# Editing an antibody Fv against an iron-sulfur cluster assembly protein

Target, an iron-sulfur cluster assembly protein from Gammaproteobacteria: MATVTEELVMETLNGIKDPELDHSLVELGLIREIDIDDDRVHVEVQLTTPHCPFAALIERNIREALMALDGVNQVTINRPCLGDA

Starting Fv, with heavy (HC) and light (LC) chains each numbered sequentially: VH: DVQLQESGPSLVKPSQTLSLTCSVTGDSLIRLYISWIRKFPGNRLEYMGYVHFSGKTYYNPSLKSRISITRDTSKNQYYLDLNSVTTEDTATYYCANRILEYWGQGTLVTVSA VL: DIVLTQSPATLSVTPGNSVSLSCRASQSVKILLHWYQQKSHESPRLLIKFASILESGIPSRFSGSGSGTDFTLSINSVETEDFGMYFCQQADKKPYTFGGGTKLEIK

The two are predicted to dock like this:
């Protein structure tokens, strides 16, 4: 009985900002893939630098926000470097 | 695969409303924000505005509330309306995603009496 | 509005040589500066995002650098397919704005 939708996930992610750039991850085009399987959400996010001191904070903010949604029990995050394709 | 394609009339008379459609195929992430951009004769580009998938919009203040960007999510179509046009609105009009990574082919609209 | 000033307006180059194109912003746009190429009768094509990140599918002879107000697009060993218009665009502050462009042409 999952109630999580792609629209809800995207709106939730639009509330998360890159702390260095002060724009949402969605606005910056950094969210590259969202995959929802029942109660599991997978996100691919490309950070502007892979060694950015805020990378772990951004990942934690994504995980916490998505885990707070009704119907979400597992979140996985892949964050490849933008420059490495 | 992502495709954006503009359609609409190529000739509009002054004082009328210019109405264009952007048809989008591809990942839902592309449709999060759909933007409109225009290129004037002489190679000047202007960002016109966007519509968010929730229906929220942003409009460039230079267009003085003449602009409306709307969507029909059931058709994956996004609409630009620019009212009270003048010859200064003659341009090639493009739709694109938010970060301007994917662009339509563009459609030339001439405003002429 | 943030004004982006591109220079030079026209750049003539013999294929095989390298060039640099300048974009200067009237106030800081951090790294939220993108570069586009537009050839005759084509749509703009994103080359470089976030000042320095090469877009997927763009040849590695293109590179970008800078932050804040001064930005450079570099093309190492220009090829004939590279001729056309180049625009910078800032995405930090609304309204988003474009530079006036640099025309890259054969010498």
């Amino acid at each position: 009985m999952a109630t999580v939708t792609e629209e809800l996930v995207m709106e939730t992610l639009n509330g998360i900002k890159d702390p260095e750039l002060d724009h949402s991850l969605v606005e910056l085009g950094l969210i590259r893939e969202i995959d929802i399987d029942d109660d599991r959400v997978h996100v691919e996010v490309q950070l502007t630098t892979p060694h950015c001191p805020f990378a772990a904070l951004i990942e934690r903010n994504i995980r916490e926000a998505l885990m707070a949604l009704d119907g979400v029990n597992q979140v996985t995050i892949n964050r490849p470097c933008l420059g490495d394709a | 695969d992502v495709q954006l394609q503009e359609s609409g009339p190529s000739l509009v008379k002054p004082s009328q409303t210019l109405s264009l459609t952007c048809s989008v195929t591809g990942d839902s992430l592309i449709r999060l924000y759909i933007s409109w951009i225009r290129k004037f004769p002489g190679n000047r580009l202007e960002y016109m505005g966007y519509v968010h998938f929730s229906g929220k919009t942003y409009y460039n203040p230079s267009l003085k509330s003449r602009i409306s960007i709307t969507r029909d999510t059931s058709k994956n179509q996004y609409y630009l309306d620019l009212n009270s046009v003048t010859t200064e609105d003659t341009a090639t009009y493009y739709c694109a995603n938010r970060i301007l990574e994917y662009w339509g082919q563009g459609t030339l609209v001439t405003v002429s009496a | 509005d943030i004004v982006l000033t591109q220079s030079p307006a026209t750049l003539s180059v013999t294929p095989g040589n390298s060039v640099s194109l300048s974009c200067r912003a009237s106030q800081s746009v951090k790294i939220l500066l993108h570069w586009y190429q537009q050839k005759s009768h084509e749509s703009p094509r994103l080359l470089i995002k976030f000042a320095s990140i090469l877009e997927s599918g763009i040849p590695s002879r293109f590179s970008g650098s800078g932050s804040g107000t001064d930005f450079t697009l570099s093309i190492n060993s220009v090829e004939t397919e590279d001729f056309g218009m180049y625009f910078c665009q800032q995405a930090d502050k609304k309204p988003y704005t474009f530079g006036g462009g640099t025309k890259l042409e054969i010498k």

All structures and outcomes were computational predictions, and none was confirmed by experiment.

## Mutant 1: HC Phe53 to Pro, LC Phe50 to Arg

These edits were predicted to be very harmful relative to the parent, the best design so far. HC Phe53 (CDR-H2) had rested against target Glu7, Met10 and Glu11, and LC Phe50 (CDR-L2) against target Leu28, Leu30, Thr48 and Leu82. The mutant could not be placed reliably, perhaps because it removed aromatic surface and brought charge to a nonpolar patch.

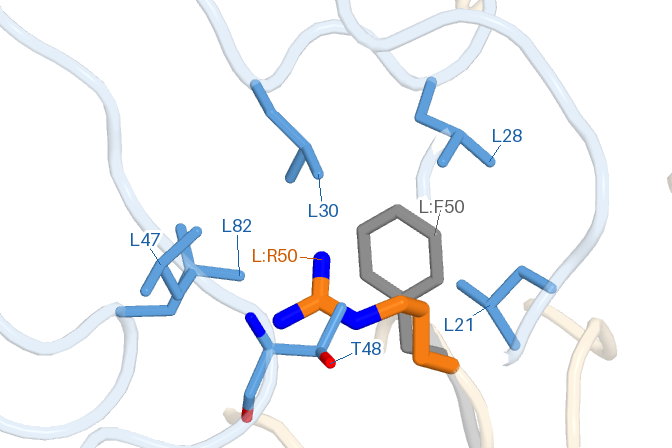
LC Phe50 (gray) to Arg (orange), overlaid on the parent's pose near target Leu28 and Leu30 (blue). Dashes in these pictures mark polar contacts in a single prediction; a bond that most other predictions lack is treated as absent in the text.

## Mutant 2: HC Tyr50 to Lys, HC Arg98 to Asn

This pair was predicted to be helpful, and the mutant became the parent. HC Lys50 (CDR-H2) formed a salt bridge with target Glu27, whereas tyrosine had lacked a steady partner. HC Asn98 (CDR-H3) traded arginine's packing against that glutamate for a hydrogen bond to the target Val26 backbone. LC Tyr96 also gained a bond to target Glu27, suggesting better polar pairing overall.

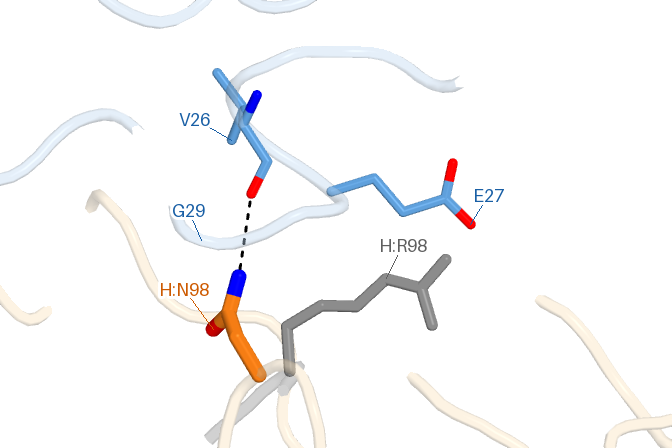
HC Arg98 to Asn, with target Val26 and Glu27.

## Mutant 3: LC Lys30 to Phe, LC Leu32 to Phe

The predicted effect was strongly harmful. Both original CDR-L1 residues had touched target Leu21, with the lysine also hydrogen-bonding to its backbone. No dependable complex emerged. Phenylalanine's side chain cannot donate such a bond, and the rings may have crowded this loop.

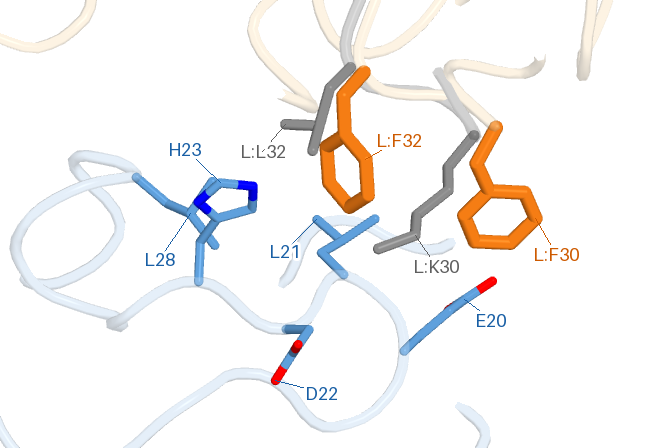
LC Lys30 and Leu32 to Phe, overlaid on the parent's pose near target Leu21.

## Mutant 4: HC Tyr33 to Thr, HC Asn98 to His, LC Tyr96 to Ile

Together, these were predicted to be very harmful. HC Tyr33 (CDR-H1) had covered target Val26 and Glu27, the respective hydrogen-bond partners of HC Asn98 and LC Tyr96 (CDR-L3). Placement became uncertain, plausibly because packing and polar pairing were disturbed at the same spot.

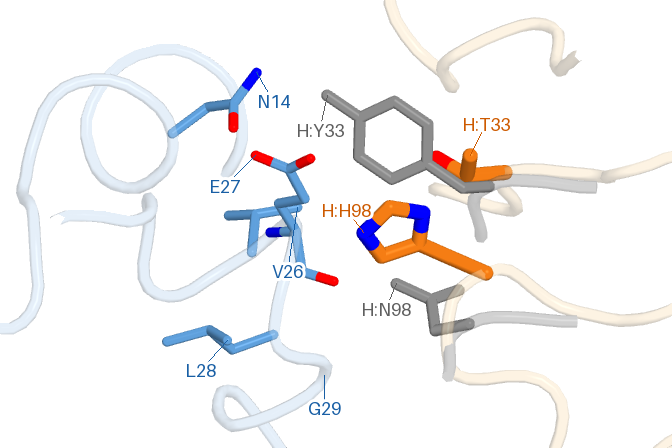
HC Asn98 to His and Tyr33 to Thr, overlaid on the parent's pose near target Val26 and Glu27.

## Mutant 5: HC Arg31 to Met, LC Leu32 to Val, LC Tyr96 to Trp

This combination was predicted to be severely harmful and gave no reliable arrangement. HC Arg31 (CDR-H1) had contacted target Met10. The shorter valine may have fallen short of target Leu21, while tryptophan lacked tyrosine's hydroxyl for target Glu27.

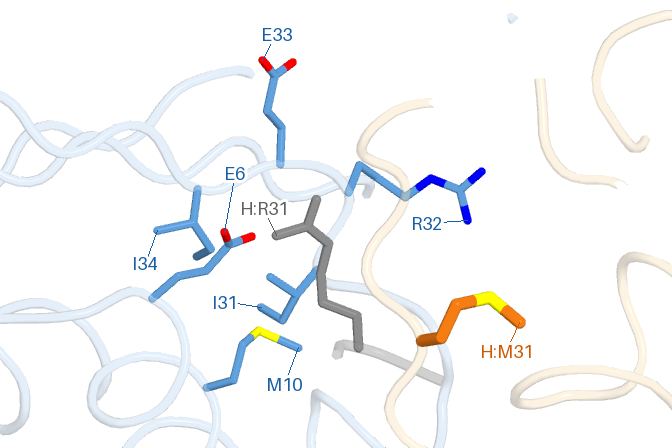
HC Arg31 to Met, with target Glu6 and Met10.

## Mutant 6: HC Ile30 to Gly, HC Glu101 to Trp, LC Ile31 to Phe

The edits were predicted to be very harmful, leaving the new contacts uncertain. Glycine removed a CDR-H1 side chain lying against target Glu6 and Met10, and tryptophan could not keep the CDR-H3 salt bridge to target Arg32. Phenylalanine added bulk where LC Ile31 had met target Leu21.

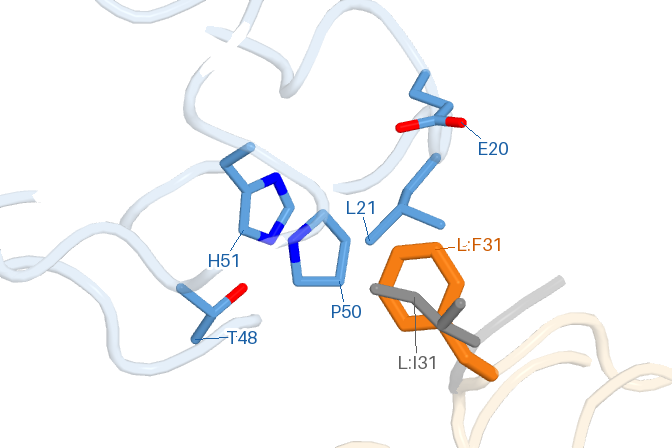
LC Ile31 to Phe, with target Glu20 and Leu21.

## Mutant 7: HC Lys56 to Asp, LC Leu32 to Tyr, LC Ile53 to Arg

A strongly harmful effect was predicted, without a trustworthy complex. HC Lys56 (CDR-H2) had only grazed target Asn14, whereas LC Leu32 had packed against target Leu21, and LC Ile53 (CDR-L2) against target Thr48 and Leu82. Larger, more polar side chains may have suited these leucines poorly.

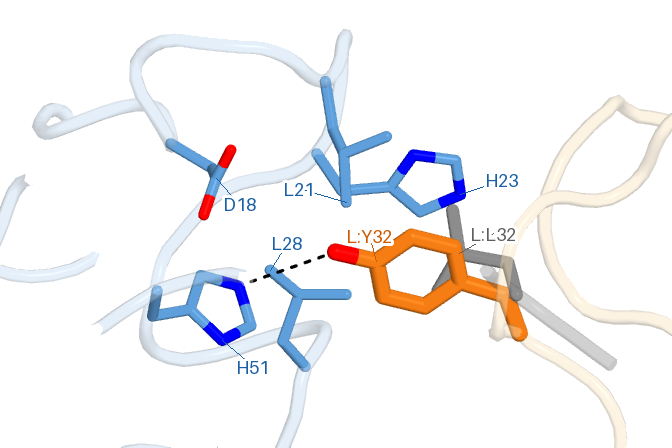
LC Leu32 to Tyr, with target Leu21 and His23.

## Mutant 8: HC Arg31 to Pro, HC Asn98 to Leu, LC Phe50 to Gly

These changes were predicted to be very harmful, and the Fv's position was unresolved. Glycine deleted the ring covering target Leu21, Leu28, Leu30 and Thr48, while leucine lacked an amide for the target Val26 backbone. Proline may also have distorted CDR-H1 near target Met10.

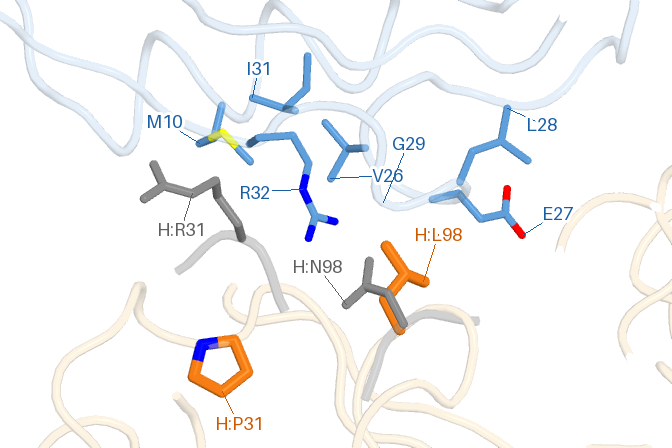
HC Asn98 to Leu and Arg31 to Pro, overlaid on the parent's pose near target Met10 and Val26.

## Mutant 9: HC Tyr33 to His, LC Lys49 to Met, LC Asp92 to Ile

The set was predicted to be severely harmful, with no convincing placement. Histidine offered target Val26 and Glu27 a smaller ring, and framework LC Lys49 had merely brushed target Gln46. LC Asp92 (CDR-L3) had hydrogen-bonded to target His23 through both backbone and side chain, and isoleucine could not supply the latter bond.

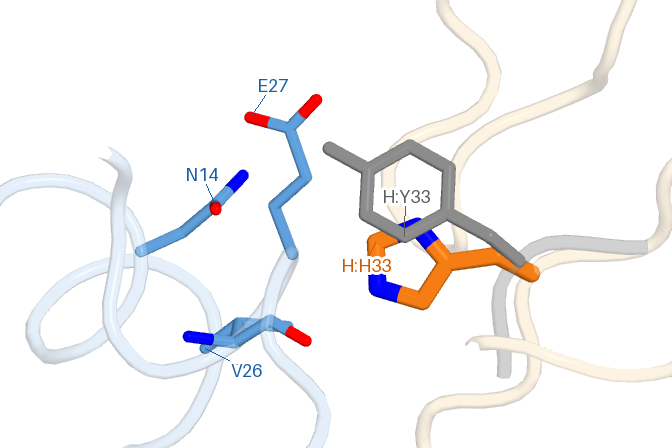
HC Tyr33 to His, overlaid on the parent's pose near target Val26 and Glu27.

## Mutant 10: HC Ile30 to His, HC Arg31 to Tyr, HC Asn98 to Tyr

Introducing these rings was predicted to be very harmful. The Fv shifted: both CDR-H1 positions left target Met10, and HC His30 only skimmed target Arg32. HC Tyr98 leaned on target Gly29 instead of bonding to Val26, while target Glu27 lost HC Tyr33 and LC Tyr96 as partners.

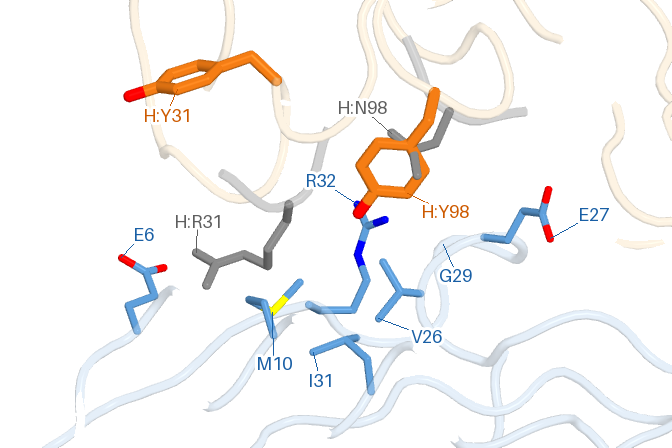
HC Asn98 and Arg31 to Tyr, with target Met10, Val26 and Gly29.

## Mutant 11: HC Tyr33 to His, LC Phe50 to His, LC Asp92 to Glu

These edits were predicted to be harmless but offered no gain, so the parent stayed. HC His33 kept target Glu27 but lost Val26. LC His50 exchanged leucine packing for a bond to the target Leu28 backbone, and LC Glu92 preserved the bonds to target His23. Since HC His33 was tolerated here, mutant 9 more likely suffered from its LC edits.

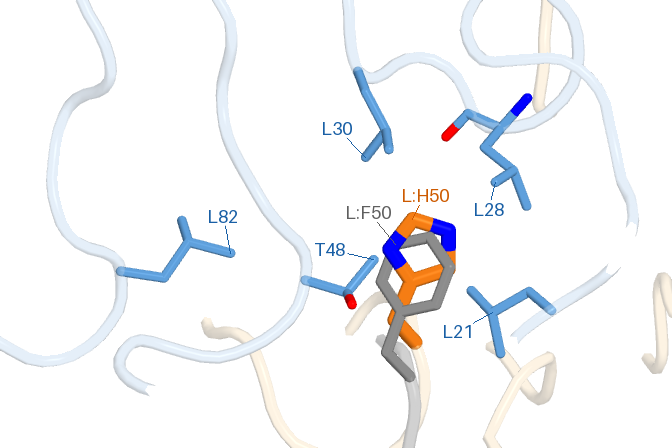
LC Phe50 to His, with target Leu28 and Thr48.

## Mutant 12: HC His52 to Tyr, LC Ala91 to Gly

Predicted to be helpful, this pair was carried forward. Both positions, in CDR-H2 and CDR-L3, made only marginal contact before and after, leaving no direct explanation. Elsewhere, HC Arg31 gained packing against target Arg32 and Glu33, and HC Tyr33 bonded to the target Glu27 backbone, although HC Asn98 and LC Lys30 lost their hydrogen bonds.

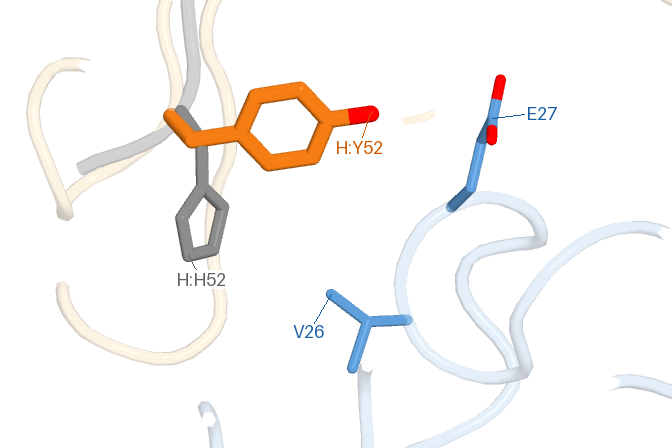
HC His52 to Tyr, with target Val26 and Glu27.

## Mutant 13: HC Leu29 to Ile, HC Tyr33 to Phe, LC Lys94 to Tyr

The predicted effect was neutral, and the edits were not kept. HC Ile29 (CDR-H1) reached target Met10 and Ile34, where the parent's leucine had no lasting contact. HC Phe33 lay against target Val26 and Glu27 without tyrosine's hydrogen bond, possibly offsetting that gain. LC Tyr94 (CDR-L3), like lysine, only grazed target Glu27.

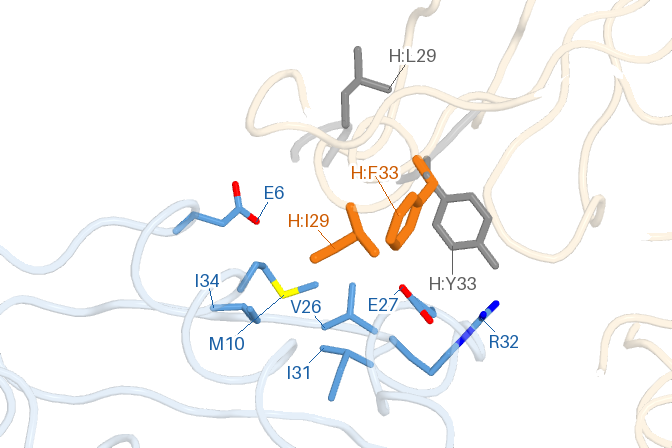
HC Tyr33 to Phe and Leu29 to Ile, with target Met10, Glu27 and Ile34.

## Mutant 14: HC Arg31 to Phe, HC Glu101 to Leu, LC Ile53 to Gln

This combination was predicted to be very harmful and yielded no credible complex. Glutamine replaced a nonpolar neighbor of target Thr48. The likelier cost was losing the charges that had paired HC Arg31 with target Glu6 and HC Glu101 with target Arg32, though no edit was isolated.

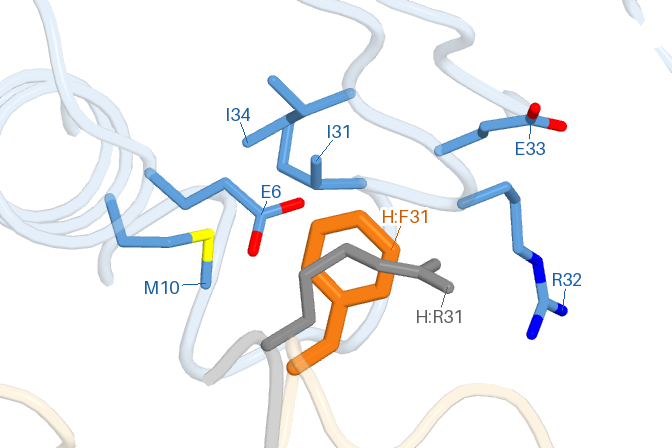
HC Arg31 to Phe, with target Glu6, Met10 and Arg32.

## Mutant 15: HC Leu29 to Ile, HC Leu32 to Ala, LC Ile53 to Gln

These edits were predicted to be helpful and gave the new parent. The Fv shifted, seating HC Ile29 against target Met10, Val26, Ile31, Glu33 and Ile34, while HC Arg31 lost its salt bridge. Trimming HC Leu32 (CDR-H1), which had lacked steady contact, may have made room. LC Gln53 retained packing against target Thr48 and added a bond to its backbone.

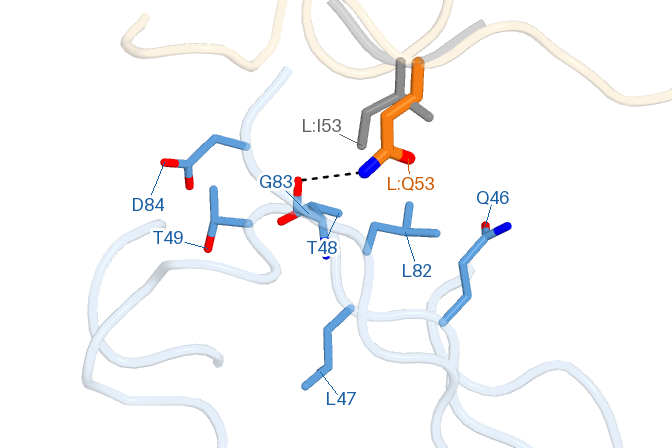
LC Ile53 to Gln, with target Thr48 and Leu82.

## Mutant 16: HC Tyr33 to Phe, HC Lys50 to Tyr, LC Lys94 to Tyr

A helpful effect was predicted, and the edits were kept. HC Phe33 still covered target Val26 and Glu27 but lost a bond to target Asn14. Target Glu27 gave up HC Lys50 and LC Tyr96 for packing and hydrogen bonding with LC Tyr94. That tyrosine had hardly engaged in mutant 13, so its role probably depended on the shifted pose or the restored HC Tyr50.

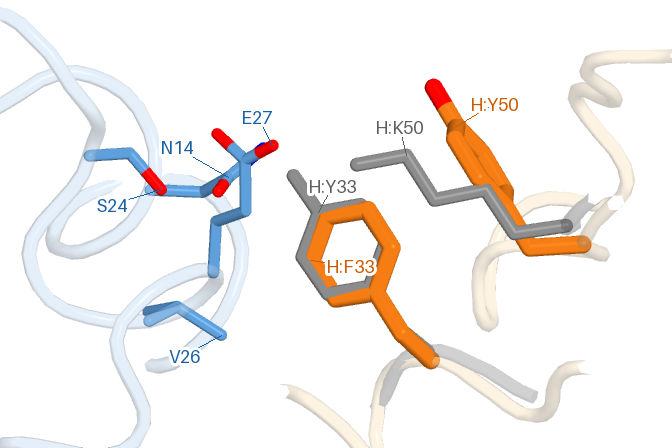
HC Tyr33 to Phe and Lys50 to Tyr, with target Val26 and Glu27.

## What the predictions favored

Mutant 16 was the best overall, predicted to be far better than the start: VH: DVQLQESGPSLVKPSQTLSLTCSVTGDSIIRAFISWIRKFPGNRLEYMGYVYFSGKTYYNPSLKSRISITRDTSKNQYYLDLNSVTTEDTATYYCANNILEYWGQGTLVTVSA VL: DIVLTQSPATLSVTPGNSVSLSCRASQSVKILLHWYQQKSHESPRLLIKFASQLESGIPSRFSGSGSGTDFTLSINSVETEDFGMYFCQQGDKYPYTFGGGTKLEIK

It carried HC Ile29, Ala32, Phe33, Tyr52 and Asn98, with LC Gln53, Gly91 and Tyr94.

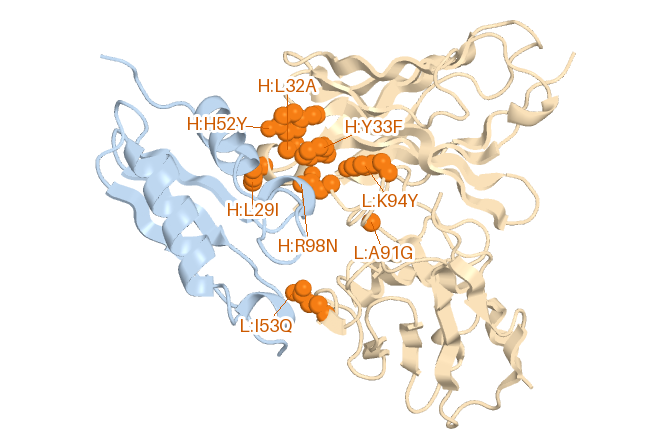
The final complex, with target pale blue, binder pale orange and changed side chains as orange spheres.

The predictions favored a branched aliphatic residue at HC 29 against target Met10 and Ile34, and aromatic rings at HC 33 over target Val26, HC 53 beside target Met10 and LC 50 on the target's leucine patch. Aliphatic LC 31 and 32 suited target Leu21.

Around this packing, they favored matched polar partners: HC Asn98 for the target Val26 backbone, HC Tyr52 for target Glu11 and Asn14, LC Tyr94 for target Glu27, an acid at LC 92 for target His23, and HC Glu101 for target Arg32.

They disfavored combinations that removed HC Glu101, replaced LC Leu32, enlarged HC Asn98, or put arginine or glycine at LC 50. Because edits always came in groups, these single-position preferences remained inferences.